The target was the sporulation protein YpjB from Kroppenstedtia.

Target sequence: MRWMVGLWVVLFWLGGSGWSWAAGGESVESWSQQAERVDRLVREGKGEEAREELSKLARSFSEGDFSDVHLSVEGIGALSGTLVELDRELVRVMTHPQKLKEASERMRLAFDALAHPSQPLWQGYVSRMGNDIREMERGIKKDHPETVLSGAEELKAHFRQIEPALWVSRNPETAGAVQSYVYSLERQAGKKPVPWVPLQSALEQWEHMIRPSILGKGEGALAITDEGPDWRMPALTVSGVLLFALGYVGWRKYRSERHEVVTPGRR

Starting nanobody (VHH), numbered sequentially along the chain: EVQLVESGGGLVQPGRSLTLSCAASGSISDLDLFGWYRQAPGKQRELVAAILGTGTFYADSVKGRFTISRDNAKNSIYLQMNSLRPEDTALYYCARHGDFYDPKNYWGQGTQVTVSS

Folding the sequences together gives this model.
């Protein structure tokens, strides 16, 4: 019975067409399994054992040949960052269990996304993010800025759990546009006064552009105009709408001197 | 905050070699992701090579000609460029990629490589 169960699980893994295992992903699948073991040890409160297993994962990952893996340098950085973050939380003198579990989950979701690109675990967060968007919309409708801010903070929290996995799963332009969208919404929701019209416009992009981009439906939707000079228009449009909305309201009314300029001229 | 300083650029003839160096201002570890990028006039900046620990990645245009390496004891990252071609002419940047603790990428000032007869 035990041997047949083990064989049955292995056969299902090997039988999948186009699965990570078949894509030369022996190291990719091994990393995902190690990440799962680390996460289990964290959840069981076995911090020392978790750190030992994490150290093995970090060594194996840092010795990998990334040329044979469908993974951008941004994806490599996202995966590396989850390992660094979790190690830092594991060695803190005063460990906070919730922060530790969150860091472990980010890591597990990211390595799972690399190993299982067709049905990654992180996709389960997308409906929660959609609910956060609808909460913000309700707050706008009721002229209730606290509801808008609460929804934006919840959106950011849900996004942060899948953020590394998104960088692994999507091209850097798409992942960067989604990141900009989420963090800009949170910044807008925190302004006094809340910029209702620009914020409403940005929230409407969730269903038409952002959610499909997150799910990989129409990958290249942010590059819809492959044939034209405006191949960057979807990404520029999302960022431009958010920046225009923030800049217009702030400049006209409150002398917005603070711009979110993420190193535009930095070399 | 991390500061990166590139060196080793210059004017060379096609087919020759150069070694670029990047000195980091602080300790570097095997989980710090470093990359070399280049930007030719009128073109977008593109990744040339990246290194995490001993794991490496190369752009197709340089694979087999360029080698990225690191020396953690010297806090340095290197790019050995062999069989240089005129199309390798660009401003080369060293970068340290961000993570979730520090999401900001850090860039050096760049070092010019010109391949011309």

All structures and binding outcomes here were predicted computationally, and none was measured.

## Variant 1: F100→M

Relative to the starting design, F100→M in CDR3 made the predicted interaction neither stronger nor weaker. Phenylalanine had rested against target A78, E163 and P164, whereas methionine lay against R106 and P164. Hydrogen bonds also appeared from binder T56 to the target S67 backbone and from binder Y101 to target E85. Gains and losses may have cancelled, and the starting design remained the incumbent.

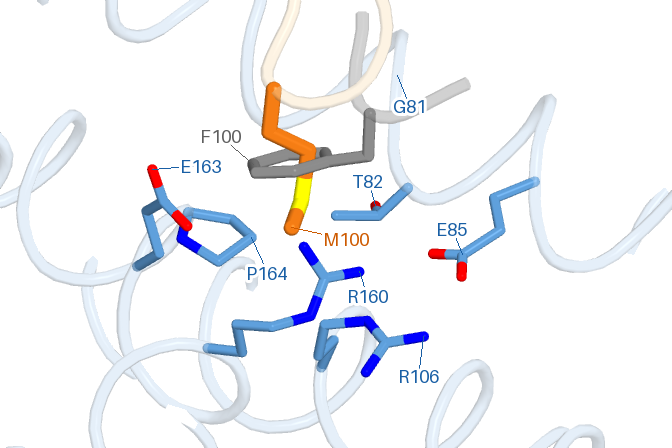
F100→M near target R106, E163 and P164, with the old side chain gray, the new one orange and target residues blue. Dashes in these pictures mark polar contacts in a single prediction; the description keeps to bonds found in a majority of the models.

## Variant 2: D99→Y

Introducing D99→Y in CDR3 was predicted to raise binding. Aspartate had contacted target G81, and tyrosine, in a shifted pose, covered both G81 and V84, a helical turn further along. Glycine leaves a helix surface exposed, and an aromatic ring probably suited that patch and the neighboring valine better than a short, charged side chain. This variant became the incumbent.

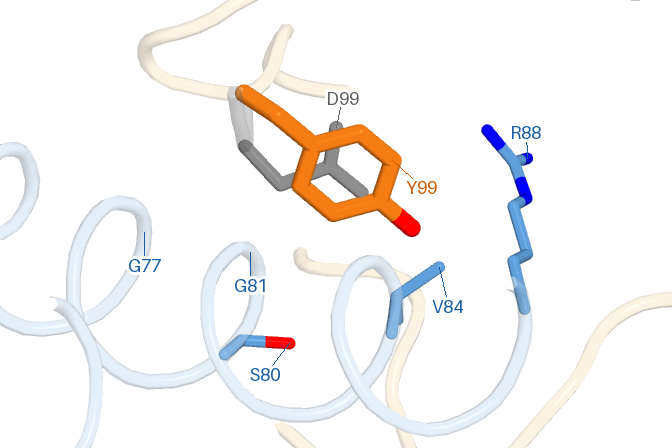
D99→Y beside target G81 and V84.

## Variant 3: T56→F

Following T56→F in CDR2, the modeled complex showed essentially unchanged binding. Threonine had only grazed target G64, F66 and S67. The pose moved, placing the new ring against target D65, with backbone hydrogen bonds to G64 and F66. Such bonds need no particular side chain, and an aspartate presumably offered the nonpolar ring little. The incumbent was kept.

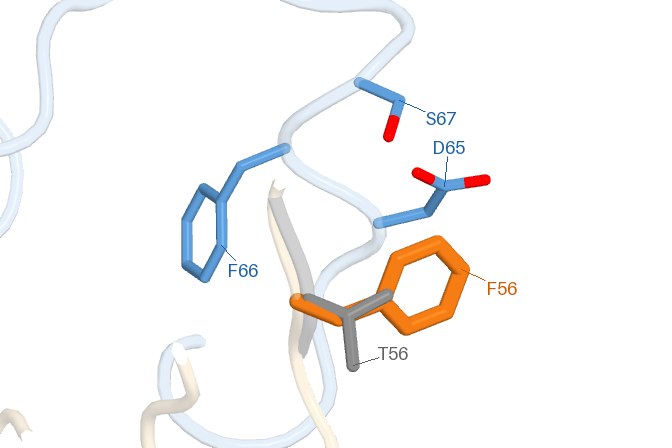
T56→F alongside target D65, F66 and S67.

## Variant 4: L33→F

Compared with the incumbent, L33→F in CDR1 made the predicted interaction much weaker. Leucine had sat against the hydrophobic target residues V73 and I76. With phenylalanine, the binder could not be placed reliably, so there were no new contacts to interpret. The rigid, larger ring may not have fitted the space available. Leucine was retained.

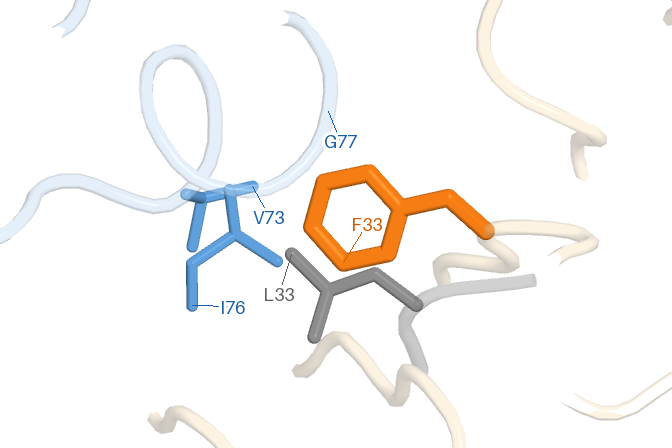
L33→F with target V73, I76 and G77.

## Variant 5: H97→W

The CDR3 substitution H97→W was expected to lower binding. Histidine had made marginal contact with target V73, while tryptophan packed against it and the pose changed. The fuller contact did not explain the loss, although making room for the indole might have strained the fit elsewhere. The substitution was dropped.

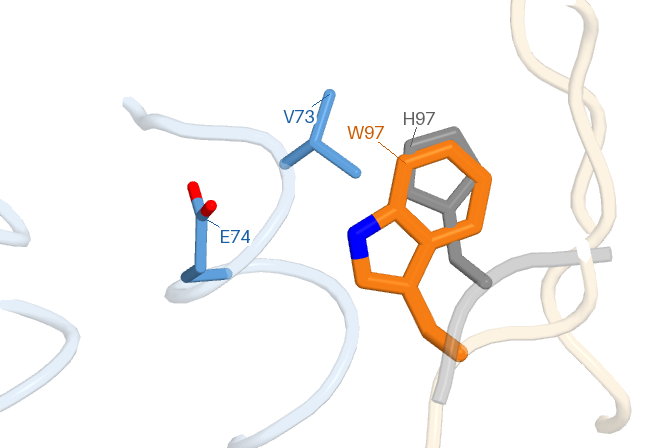
H97→W near target V73 and E74.

## Variant 6: T54→R

After T54→R in CDR2, computed binding stayed about the same. The backbone hydrogen bond with target S62 survived, and arginine added contact with target E63. The binder also shifted, and its L31 lost touch with target A58. Position 54 appeared to contribute mainly through its backbone, and the incumbent stood.

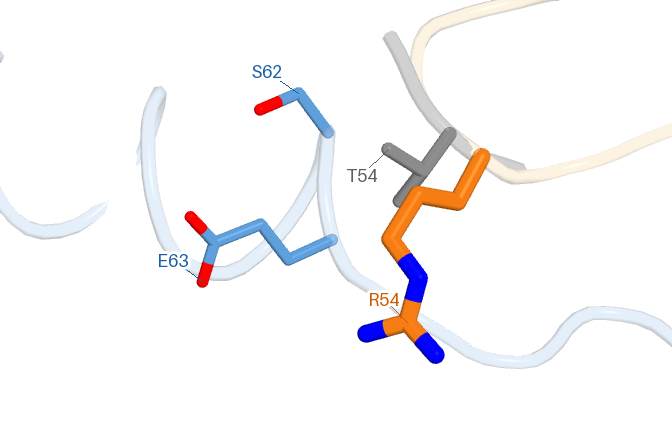
T54→R next to target S62 and E63.

## Variant 7: F100→Y

Against the incumbent, F100→Y in CDR3 strengthened the predicted interaction. The incumbent's phenylalanine lay among target G81, T82, R106, E163 and P164. In an adjusted pose, tyrosine kept those contacts, reached target A78 and formed hydrogen bonds with E85 and R106. Unlike methionine, it preserved the ring while offering a hydroxyl to the charged surroundings, which plausibly accounted for the gain. It was carried forward with D99→Y.

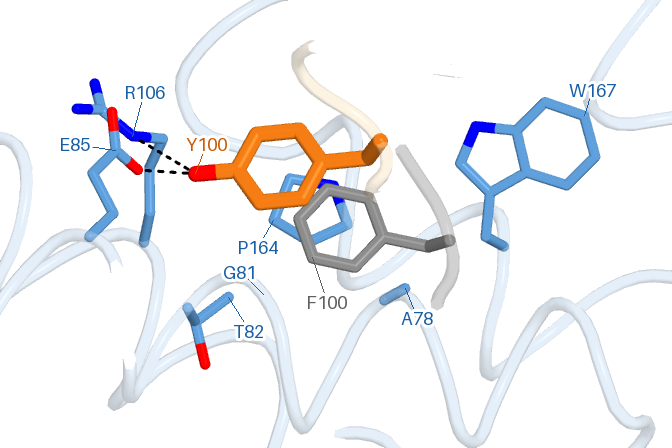
F100→Y among target A78, T82, E85, R106 and P164.

## Variant 8: D30→Y

Introducing D30→Y in CDR1 raised predicted binding. Aspartate had scarcely reached target S62, but tyrosine lay along target A58, R59 and S62 as the pose shifted. The likely benefit was a broad ring covering helix surface that the shorter side chain had left unused. The incumbent became D30→Y/D99→Y/F100→Y.

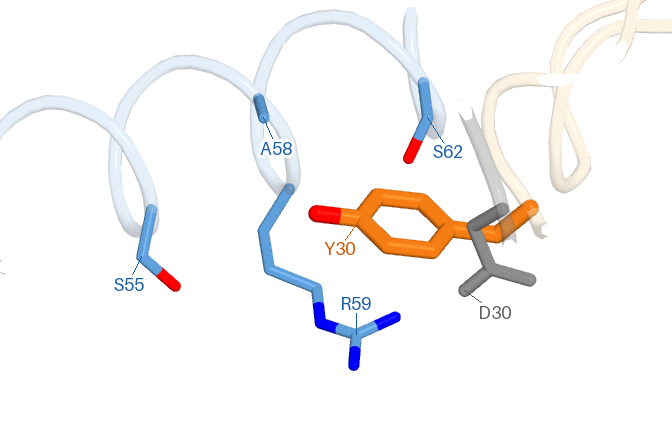
D30→Y beside target A58, R59 and S62.

## Variant 9: Y100→D

Following Y100→D in CDR3, the modeled complex showed impaired binding. In this incumbent, tyrosine contacted target A78, G81, T82, E163 and P164 and hydrogen-bonded to E85. Aspartate held no consistent contact, the pose moved, and binder Y101 no longer rested on target E85. Loss of the ring was the simplest explanation, perhaps compounded by repulsion from the target glutamates. Tyrosine stayed.

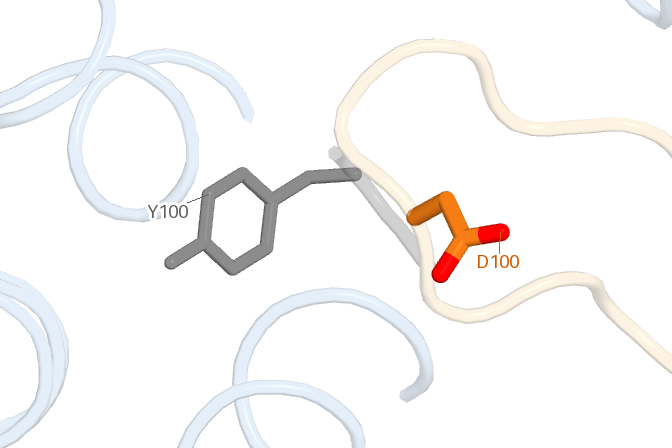
Y100→D with the old binder laid onto the new pose and no target residue close enough to be drawn.

## Variant 10: G55→R

Relative to the incumbent, G55→R in CDR2 made the computed interaction far weaker. Glycine had formed a backbone hydrogen bond with target S62. Arginine gave this up for contacts with target E63, G64 and F66, a hydrogen bond to the G64 backbone and a salt bridge with D65. In the altered pose, binder Y100 gained contact with target R106, but binder L52 parted from target S80. The additions apparently could not compensate for disturbing the loop's close fit, and glycine was kept.

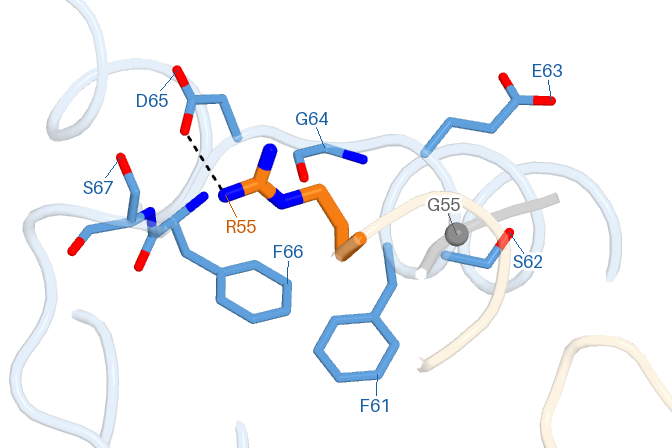
G55→R amid target S62, E63, G64, D65 and F66.

## Variant 11: G53→R

Placing G53→R in CDR2 was predicted to leave binding intact. Glycine had just brushed target S62. Arginine formed a backbone hydrogen bond with it, lay against target S62 and E63, and made a salt bridge with E63. However, it also approached the positive charge of target R59, and binder L52 lost contact with target S80. These effects may have offset each other, and the variant was not adopted.

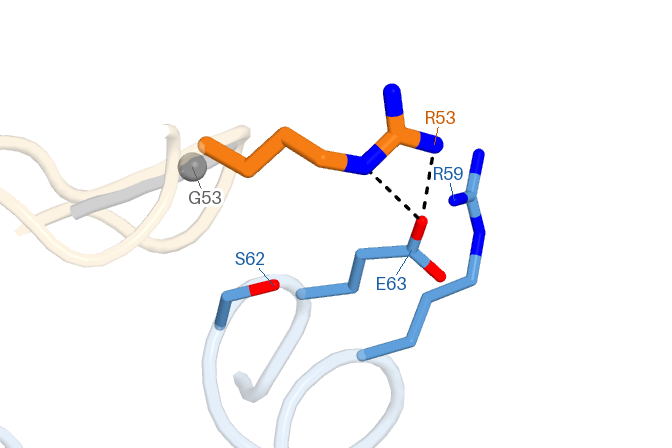
G53→R near target R59, S62 and E63.

## Variant 12: T56→A

With T56→A in CDR2, the complex showed about the same predicted binding. Like threonine, alanine only skimmed target G64, F66 and S67, and it also grazed D65. The pose shifted, and binder Y100 picked up target R106. Together with the phenylalanine result, this suggested that the side chain at binder position 56 mattered little. Threonine remained.

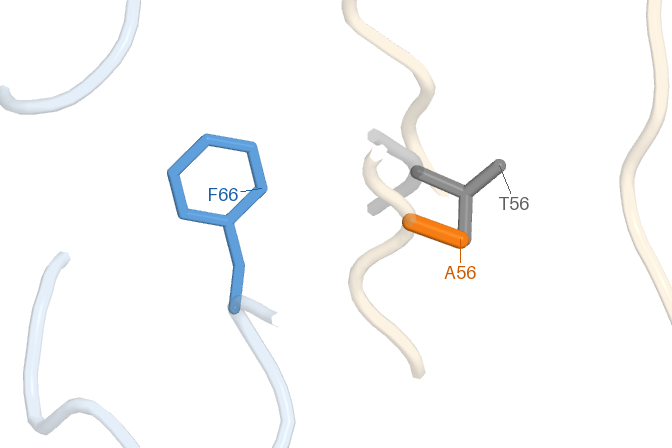
T56→A beside target F66.

## Variant 13: P103→N

Compared with the incumbent, P103→N in CDR3 neither strengthened nor weakened the modeled interaction. Proline had made no persistent contact. Asparagine, in a changed pose, met target W167 and hydrogen-bonded to target Q179. The contacts did not explain the absence of a gain, though an exposed hydrogen bond often merely replaces one to water. The incumbent was unchanged.

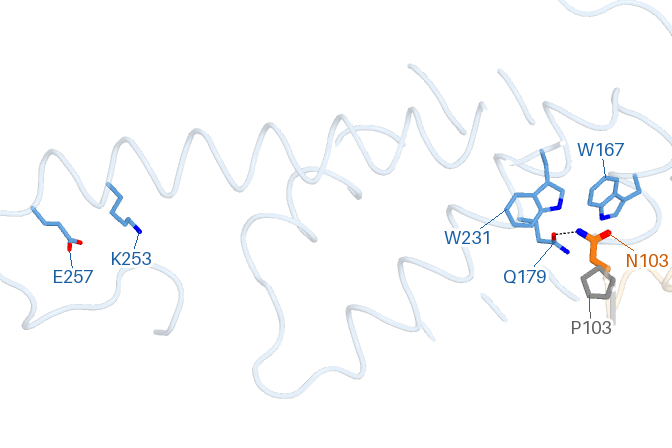
P103→N near target W167 and Q179.

## Variant 14: F57→L

Introducing F57→L in CDR2 was expected to raise binding. Phenylalanine had made only glancing contact with target F66, L71 and I76, whereas leucine settled against F66, S67, S72, V73 and I76. The smaller, branched side chain probably followed this largely hydrophobic surface more closely than a flat ring could. The substitution joined the incumbent.

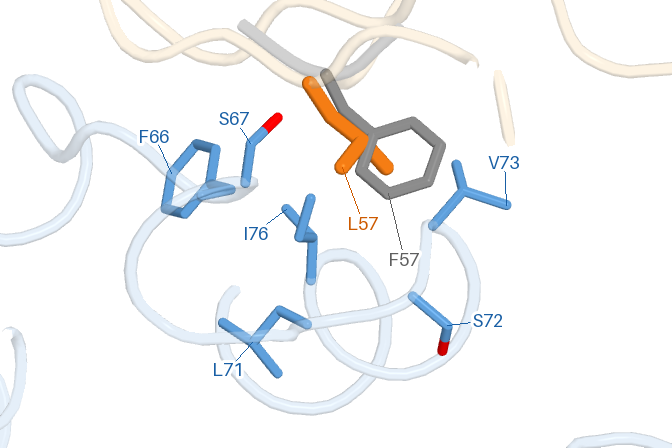
F57→L among target F66, S67, S72, V73 and I76.

## Variant 15: G55→L

Following G55→L in CDR2, the complex showed poorer computed binding. Leucine reached target F66 and I76, but glycine's backbone hydrogen bond with target S62 disappeared. Binder L52 also lost contact with target S62 and F66, and binder T56 lost its backbone hydrogen bond with target F66. As with arginine, a large side chain here seemed to make its contacts at its neighbors' expense. The variant was set aside.

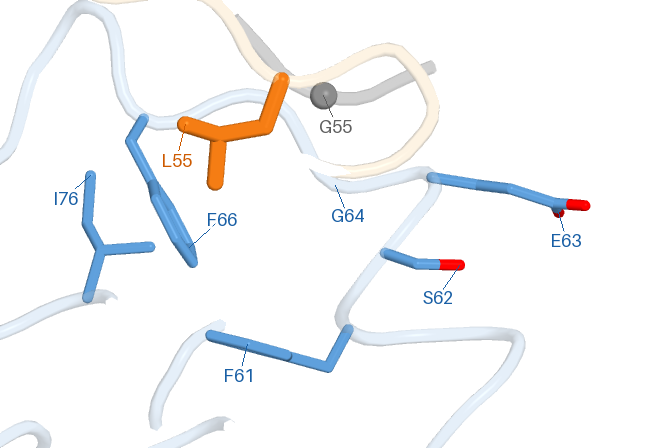
G55→L with target S62, F66 and I76.

## Variant 16: Y99→F

Against the incumbent, Y99→F in CDR3 left the predicted interaction about as strong as before. Both rings rested on target S80, G81 and V84. Removing the hydroxyl made little difference, which supported the reading that the earlier gain over aspartate owed more to the ring. The incumbent kept tyrosine.

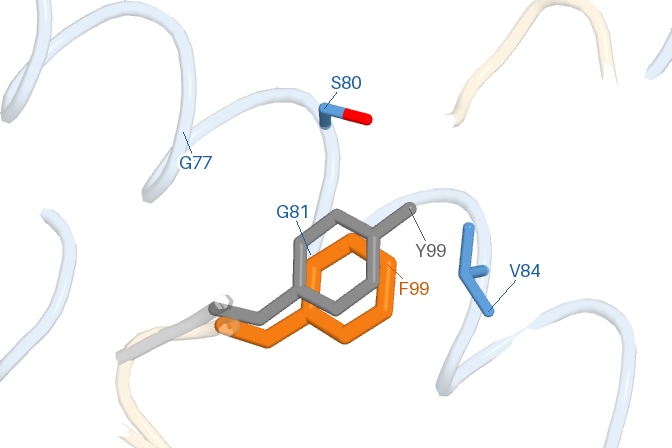
Y99→F alongside target S80, G81 and V84.

## Variant 17: L52→G

The CDR2 substitution L52→G was predicted to lower binding sharply. Leucine had nestled among target F61, S62, F66, I76 and S80, while glycine retained only faint contact with S62 and F66. Binder L31 also lost its backbone hydrogen bond to target S80. Removing the side chain probably emptied a hydrophobic pocket and loosened the adjoining CDR1. Leucine was retained.

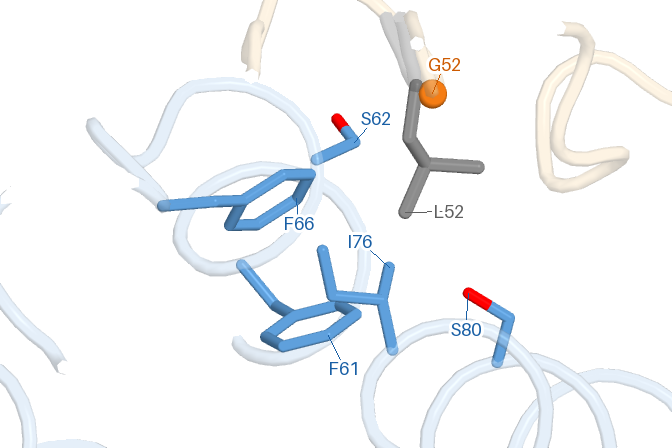
L52→G amid target F61, S62, F66, I76 and S80.

## The resulting design and the target's preferences

The best design overall was D30→Y/F57→L/D99→Y/F100→Y. Its interface was modeled with confidence, and its predicted binding was far better than that of the starting nanobody.

Final sequence: EVQLVESGGGLVQPGRSLTLSCAASGSISYLDLFGWYRQAPGKQRELVAAILGTGTLYADSVKGRFTISRDNAKNSIYLQMNSLRPEDTALYYCARHGYYYDPKNYWGQGTQVTVSS

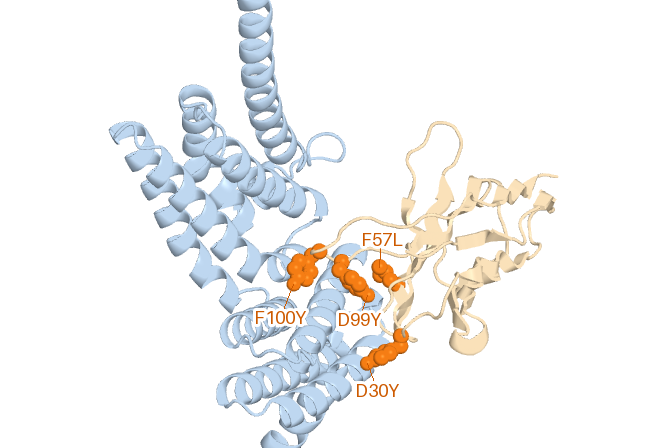
The whole final complex, with the target pale blue, the binder pale orange and the side chains that differ from the start as orange spheres.

The predictions favored a core of binder leucines at positions 33, 52 and 57, covering the hydrophobic surface formed by target F61, F66, V73 and I76. Fit seemed to matter more than size, since leucine outperformed phenylalanine at 33 and 57 and glycine at 52. Binder L31 and framework L47 added nonpolar contacts, and binder Y101 lay on target G81 and E85, but these positions were never varied. Binder residues 54 to 56 formed backbone hydrogen bonds with target S62, G64 and F66, and glycine at 55 was preferred to both larger residues tried.

Around that core, the models favored aromatic rings on the target helices. These were tyrosine at binder position 30 over target A58, R59 and S62, tyrosine or phenylalanine at 99 over target G81 and V84, and tyrosine at 100, within hydrogen-bonding reach of target E85 and, less consistently, R106. Binder positions 53, 54, 56 and 103 tolerated the substitutions tried without benefiting, even when a salt bridge or hydrogen bond was added.

The predictions argued against removing the binder's side chain at 52, putting a large one at 55, or placing phenylalanine at 33, tryptophan at 97 or aspartate at 30, 99 or 100. They favored extending aromatic coverage of the helices while leaving the leucine core and the CDR2 backbone pairing undisturbed.